Mutating a nanobody against a bacterial DUF6957 family protein

The target is a bacterial DUF6957 family protein, or possibly one domain of it: MSTPTEALNGLDLCVQEAADLVEREYGPGQRWCLVKHWTMLTVAGVGQPLLYAETVIHDSAGRFAQGEWVRTSPAVEPPANGLFRTRNTLYILNGPGAAASTTPQVVLSLH

The starting design is a 123-residue nanobody: QVQLQESGGGLVQAGGSLRVSCAASGRVSRSDTLAWFRQAPGKEREFLAAMFHDGLTLYGDSVRGRFTISRDYAKNSVDLQLDGLRPEDTAVYYCAAYLQRSGIDRSPPYVYWGQGTQVTVSS

Computed backbone of the complex, before any changes:
Amino acid sequence: MSTPTEALNGLDLCVQEAADLVEREYGPGQRWCLVKHWTMLTVAGVGQPLLYAETVIHDSAGRFAQGEWVRTSPAVEPPANGLFRTRNTLYILNGPGAAASTTPQVVLSLH
Amino acid sequence: QVQLQESGGGLVQAGGSLRVSCAASGRVSRSDTLAWFRQAPGKEREFLAAMFHDGLTLYGDSVRGRFTISRDYAKNSVDLQLDGLRPEDTAVYYCAAYLQRSGIDRSPPYVYWGQGTQVTVSS
Repeated sequence: MSTPTEALNGLDLCVQEAADLVEREYGPGQRWCLVKHWTMLTVAGVGQPLLYAETVIHDSAGRFAQGEWVRTSPAVEPPANGLFRTRNTLYILNGPGAAASTTPQVVLSLH
Repeated sequence: QVQLQESGGGLVQAGGSLRVSCAASGRVSRSDTLAWFRQAPGKEREFLAAMFHDGLTLYGDSVRGRFTISRDYAKNSVDLQLDGLRPEDTAVYYCAAYLQRSGIDRSPPYVYWGQGTQVTVSS
């Protein structure tokens, strides 16, 4: 991270609370992923931000093991209210996190 | 070592299309990120598109919707389809490979660049 970082707070949900929220607001078929220690990255010259999270708490589709890190595709809408939506997944942002600006060169280096 | 060779550049009229290709040899693996940049005279190198190992693609704002990156793992190549070309797209197009150093996440990767291929768009 080569630019200012803004500290943010996400939600405070256990896995069951996240599942209930998703089912109630988006329906039982919505794929979702609860994460912690997350950063939303605005990449210079790239429109919507990407999400990096150090730790997956739970992935509804079983794509990521508990404790695995994740890097997402760009958001399909501006992130809000502790939620980060990509084309395939609603990410639920738990606990403290950050927003930062970065460059493509940095993102390409993170894999 | 890594060798990257771009091809497919040339002269095309505005509104036209080209496909530029980047053949990678050496130690480029499925786990490495391949990317395209361009540089016009007197300007800084501009990010265009990237393909990560998991199939994630990322596009710069100036080319989103017009350019498409694809990767052929059998040929160990990455292509950029250039559609809707404009005179301001005139530049040398460069392929880059970002190779991680033995799992050292904090360290910058080794970055290798191709020689570039010239794309010229006439009005």

Numbering is sequential along each chain, with no antibody scheme applied. All structures and outcomes are computed, and none has been checked by experiment.

The binder gathers Ala35, Phe37, Phe47, Phe52 and Tyr98 around Leu108 in a helix of the target. In CDR2, Asp54 forms a salt bridge with target Arg71, and Leu56 and Leu58 rest on neighboring loops. Binder Thr33, Tyr98 and Gln100 meet His111, the target's last residue. This design is the first running best.

Applied to the running best, Phe52→Ser + Leu58→Asp is predicted to strongly disfavor binding. Phe52 lies against target Arg71 and Leu108, and Leu58 against target Val46 and Pro74. The variant has no reliable pose, plausibly because polar side chains replace two hydrophobic ones in CDR2.

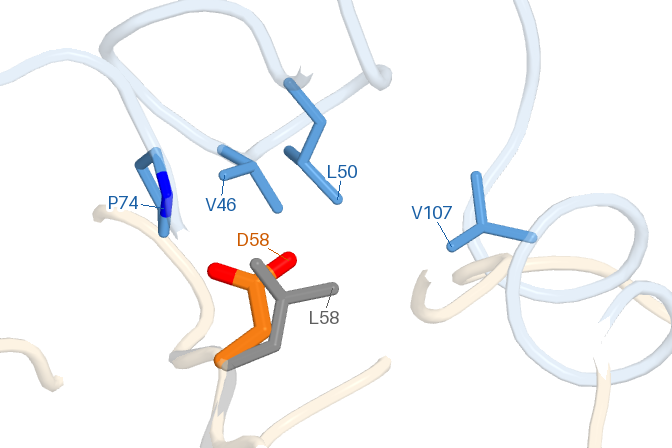
Leu58→Asp near target Val46, Leu50, Pro74 and Val107, with the old side chain gray, the new one orange and target residues blue. The close-ups each come from a single predicted structure, whose polar contacts are dashed; some don't hold up in repeat predictions, and the text doesn't count them.

Assessed next, Thr33→Arg + Phe52→Pro + Asp54→Ser far underperforms the running best in the prediction. The model cannot place this binder with confidence. Thr33's hydrogen bond to target His111, the Phe52 ring and Asp54's salt bridge are all disturbed together, so no single cause stands out.

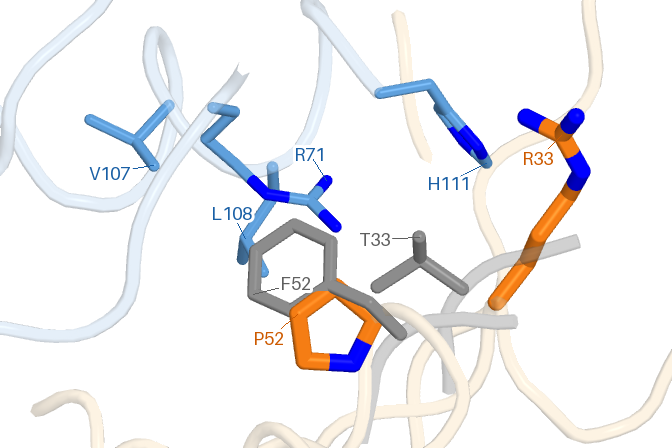
Phe52→Pro and Thr33→Arg with target Arg71, Val107, Leu108 and His111.

From what the model says, Ser31→Pro likely has no effect on binding. This CDR1 serine only grazes target His111 and proline makes no lasting contact, so little seems to be at stake. The serine stays.

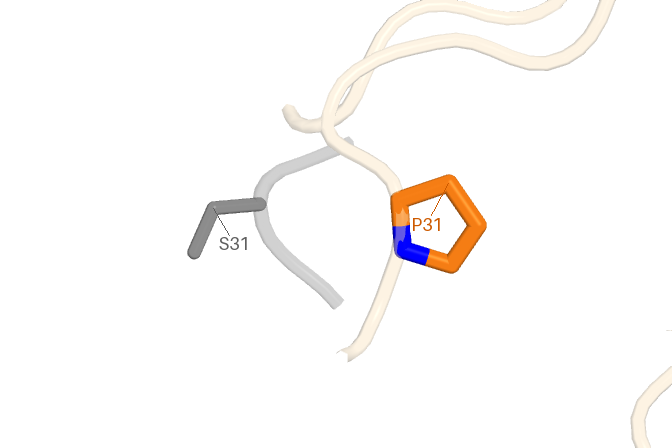
Ser31→Pro, with no target residue close enough to draw.

With Ala35→His + Ala50→Pro + Tyr59→Trp applied, predicted binding is greatly reduced, and no dependable pose emerges. Ala35 touches target Leu108, Ala50 sits just beside that leucine, and Tyr59 brushes target Gly45 and Val46. Histidine may be too bulky or polar here, or proline may distort the strand leading into CDR2.

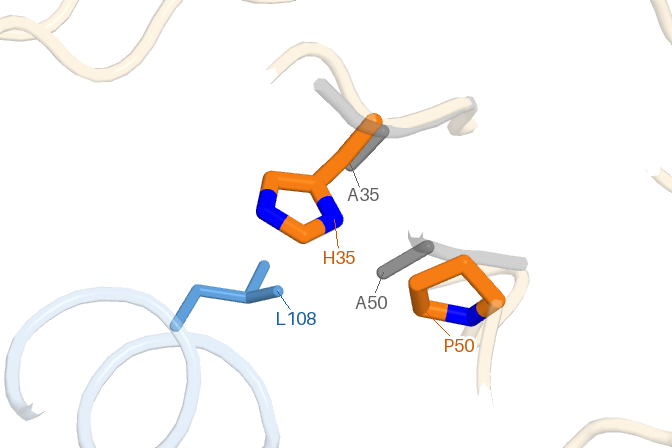
Ala35→His and Ala50→Pro beside target Leu108.

Per the model, Phe52→Tyr + Asp54→Trp probably impairs recognition of the target severely. The pose becomes uncertain. Tyrosine keeps the ring but brings a hydroxyl near target Leu108, while tryptophan cannot supply the negative charge that pairs with target Arg71. Either could be responsible.

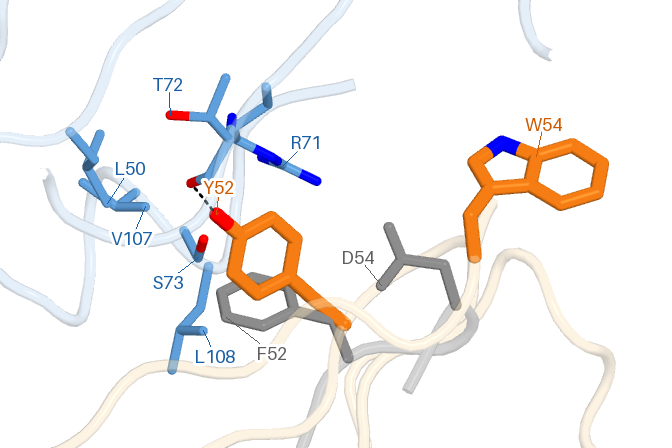
Phe52→Tyr and Asp54→Trp with target Leu50, Arg71, Thr72, Ser73, Val107 and Leu108.

Applied to the running best, Asp54→Lys + Tyr98→Val is predicted to disfavor binding heavily, leaving no credible pose. Lysine presumably faces a like charge in target Arg71. In CDR3, Tyr98 covers target Leu108 and hydrogen-bonds to His111 through its backbone, and valine offers much less surface.

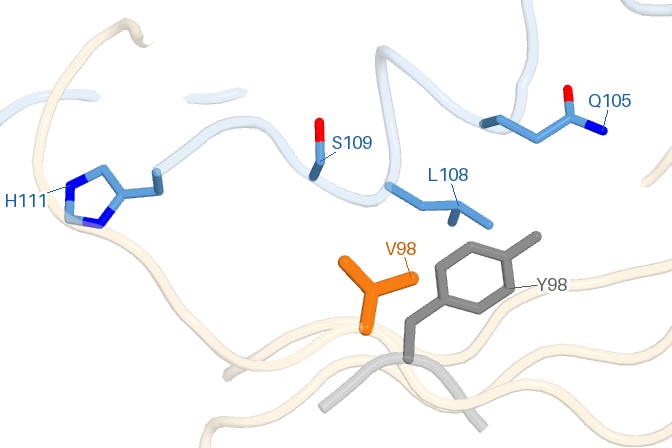
Tyr98→Val with target Gln105, Leu108, Ser109 and His111.

On assessment, Thr33→Leu + Gly103→Asn + Tyr110→Pro is predicted to far outperform the running best. Leu33 in CDR1 adds packing against target Leu108 and His111, and bonds to the histidine through its backbone. Where Gly103 had no steady contact, Asn103 nestles against target Phe64 and Glu68 and hydrogen-bonds to Trp69, including backbone to backbone. Binder position 110 stays clear of the target.

The pose also shifts: binder Phe47 trades target Val46 for Gln105, and Leu56 leaves target Arg71 and Ser73 for Val46 and Pro74. A new CDR3 anchor and better cover for target Leu108 could both contribute. All three mutations are carried forward.

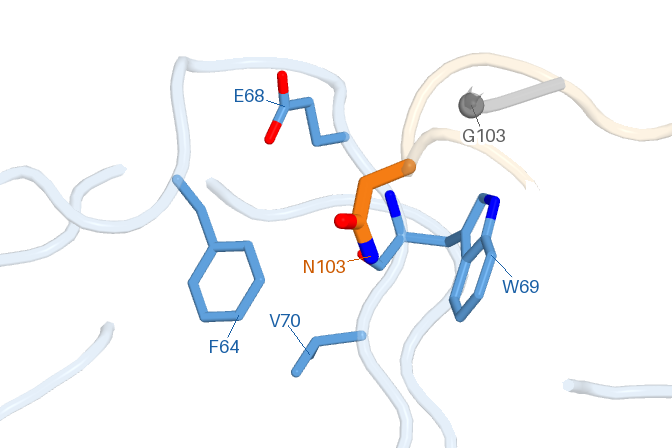
Gly103→Asn with target Phe64, Glu68, Trp69 and Val70.

From what the model says, Leu99→Ile + Arg101→Met likely diminishes binding sharply. No pose is trustworthy. Leu99 hardly reaches target His111, but Arg101 lies along target Trp69 and hydrogen-bonds to the backbone of Leu110 and His111. Methionine lacks arginine's side-chain donors, which seems the likelier cause.

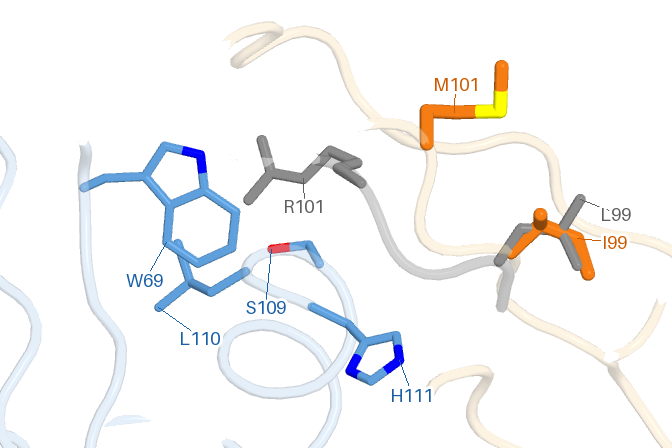
Arg101→Met and Leu99→Ile with target Trp69, Ser109, Leu110 and His111.

With Ala50→Leu + Leu99→Arg + Ile104→Asp applied, binding is presumably much reduced, as the model finds no convincing arrangement. Ile104 rests against target Glu68, which could repel an aspartate. Leucine may also crowd target Leu108, and arginine adds a charge at the fringe near His111.

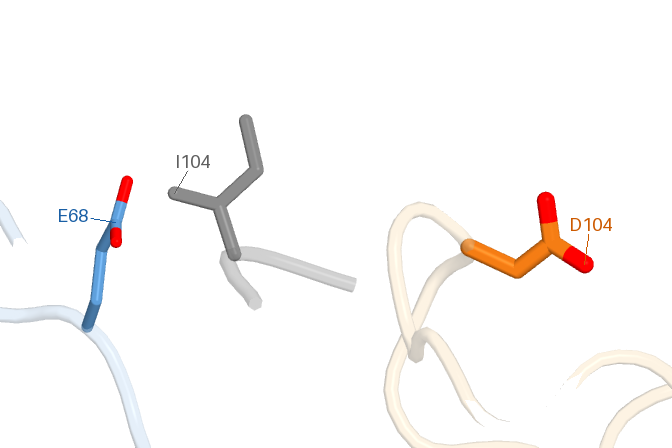
Ile104→Asp beside target Glu68.

Per the model, Gln100→Arg probably enhances recognition of the target. Arginine keeps glutamine's packing against target His111 but loses its hydrogen bond, so the contacts do not explain the gain. Attraction to the target's terminal carboxylate is one possibility. Arg100 joins the running best.

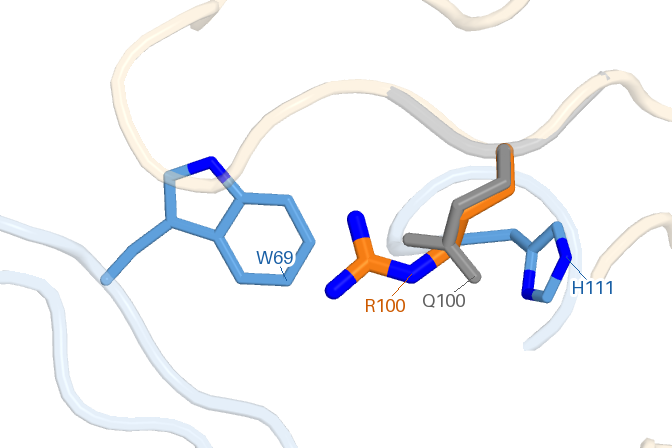
Gln100→Arg with target Trp69 and His111.

Applied to the running best, Leu99→Glu + Asp105→Ser is expected to disfavor binding. Position 99 still only skims target His111, and position 105 keeps its backbone bond to target Trp69. The changes lie elsewhere: Arg101 gains contact with target Leu110, but Phe37 loses target Leu108, Ile104 loses Glu68 and Arg106 loses its bond to Gly67. The mutations may unsettle CDR3 indirectly.

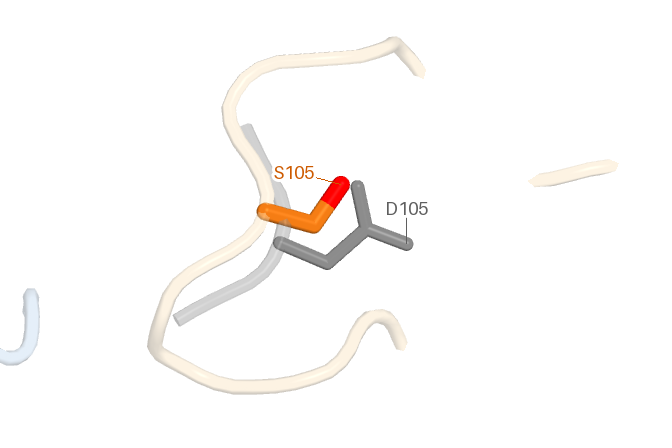
Asp105→Ser, with no target residue in drawing range.

Assessed together, Tyr98→Ala + Ser102→Arg + Asp105→Ser leaves a binder predicted to underperform the running best by a wide margin. Ala98 still touches target Leu108 and gains a backbone bond to His111. Arg102 leans on target Trp69, but its backbone bonds to target Tyr52 instead, and position 105 loses its own bond to Trp69. The pose moves, taking binder Leu56 off target Leu50 and Pro74. Losing the backbone bonds to Trp69 may outweigh the new contacts.

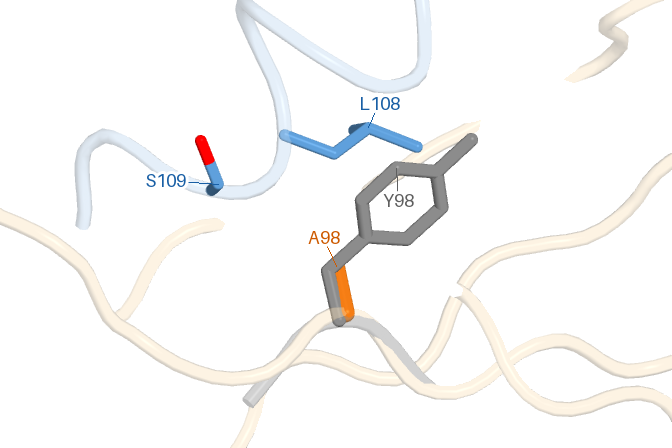
Tyr98→Ala with target Leu108 and Ser109.

From what the model says, Thr57→Ala likely leaves binding unchanged. This CDR2 threonine scarcely meets target Val46, and alanine has no steady contact. Binder Phe37 slips off target Leu108 and Leu56 off Leu50 at no evident cost, so neither contact seems decisive. Thr57 is kept.

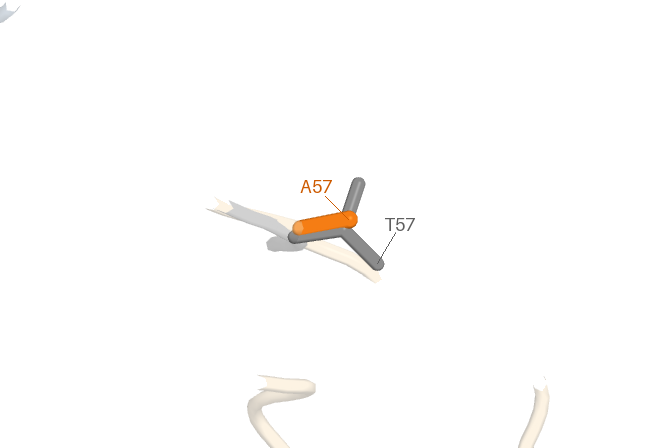
Thr57→Ala, with no target residue near enough to show.

With Phe52→Gln + Tyr59→Leu applied, predicted binding falls steeply. Glutamine hydrogen-bonds to target Arg71 but gives up the ring's packing against Arg71, Val107 and Leu108. Position 59 remains marginal. The binder resettles, losing Ser31's backbone bond to target His111 and Phe47's contact with target Gln105. A polar bond appears to be a poor exchange for hydrophobic cover here.

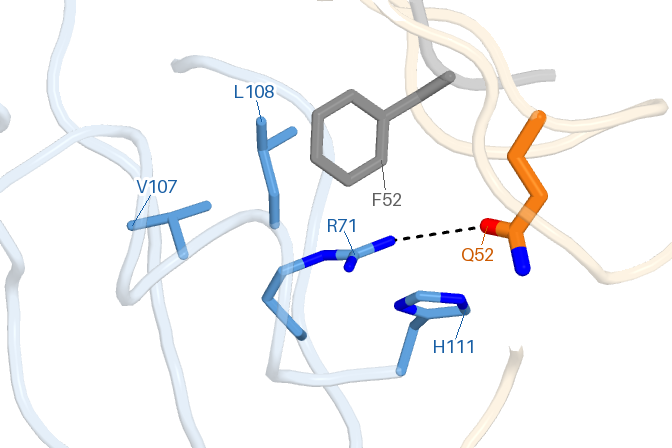
Phe52→Gln with target Arg71, Val107, Leu108 and His111.

Per the model, Leu33→Ile + Leu58→Arg + Tyr98→His probably impairs recognition badly, and the pose is unresolved. Leu58 now sits against target Pro104 and Val107, a nonpolar surface that seems ill suited to a charge. The other two mutations alter side chains touching target Leu108 and may share the cost.

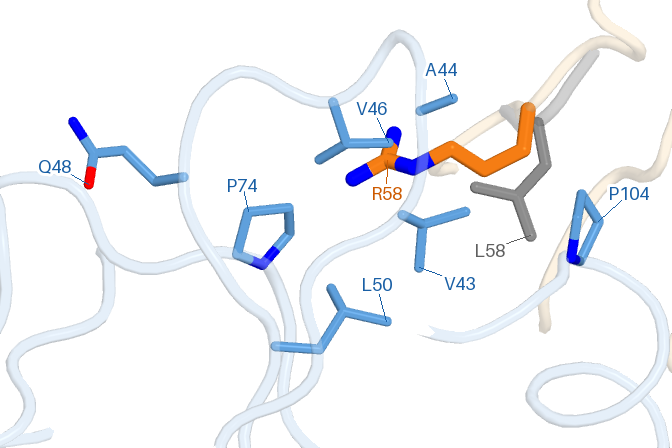
Leu58→Arg with target Val43, Ala44, Val46, Gln48, Leu50, Pro74 and Pro104.

Applied to the running best, Ala35→Pro + Ile104→Asn is predicted to favor binding. In this pose Ala35 only just reaches target Leu108, whereas proline's compact nonpolar ring fits against it. Asn104 keeps the contact with target Glu68, and a neutral amide may suit that acid better than isoleucine or the aspartate tried earlier. Both mutations are carried forward, their separate effects unknown.

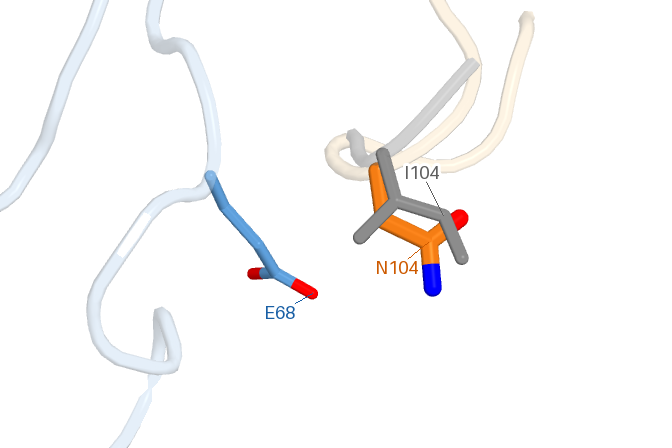
Ile104→Asn beside target Glu68.

Assessed alone, Ser31→Asn is predicted to perform like the running best. Both residues bond to target His111 through their backbone, which probably makes the side chain unimportant. Ser31 remains.

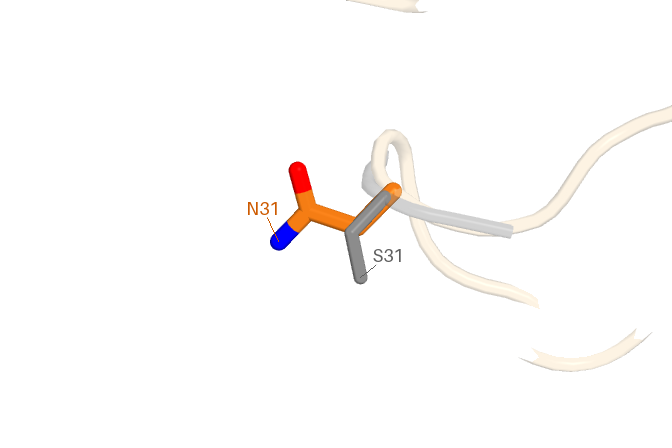
Ser31→Asn, with no target residue drawn.

The overall best carries Thr33→Leu + Ala35→Pro + Gln100→Arg + Gly103→Asn + Ile104→Asn + Tyr110→Pro. Its modelled interface is confident, and its predicted binding is far better than that of the start.

Its sequence is: QVQLQESGGGLVQAGGSLRVSCAASGRVSRSDLLPWFRQAPGKEREFLAAMFHDGLTLYGDSVRGRFTISRDYAKNSVDLQLDGLRPEDTAVYYCAAYLRRSNNDRSPPPVYWGQGTQVTVSS

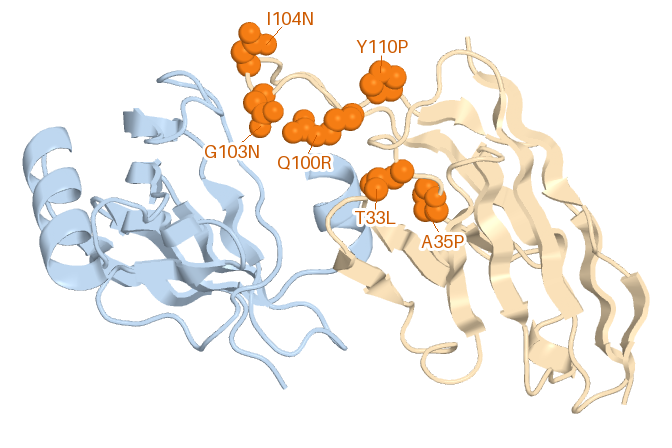
The whole final complex, with the target pale blue, the binder pale orange and the side chains that differ from the start as orange spheres.

The predictions favor a binder that surrounds target Leu108 with nonpolar and aromatic side chains: Leu33, Pro35, Phe37, Phe47, Phe52 and Tyr98. In CDR2, they favor leucines at 56 and 58 against hydrophobic surface and an acid at 54 facing target Arg71. In CDR3, they favor Arg100 and Arg101 at the target's terminal His111, Asn103 and the backbone of Asp105 bonding to target Trp69, and a neutral polar residue at 104 beside target Glu68. Binder positions 31 and 57 tolerate the substitutions tried.

The predictions argue against replacing binder Phe52, Asp54, Tyr98, Arg101 or Asp105, against a charge at 58 or 99, against an acid at 104, and against leucine or proline at 50. These cautions all come from combined mutations, so each is an inference about its position.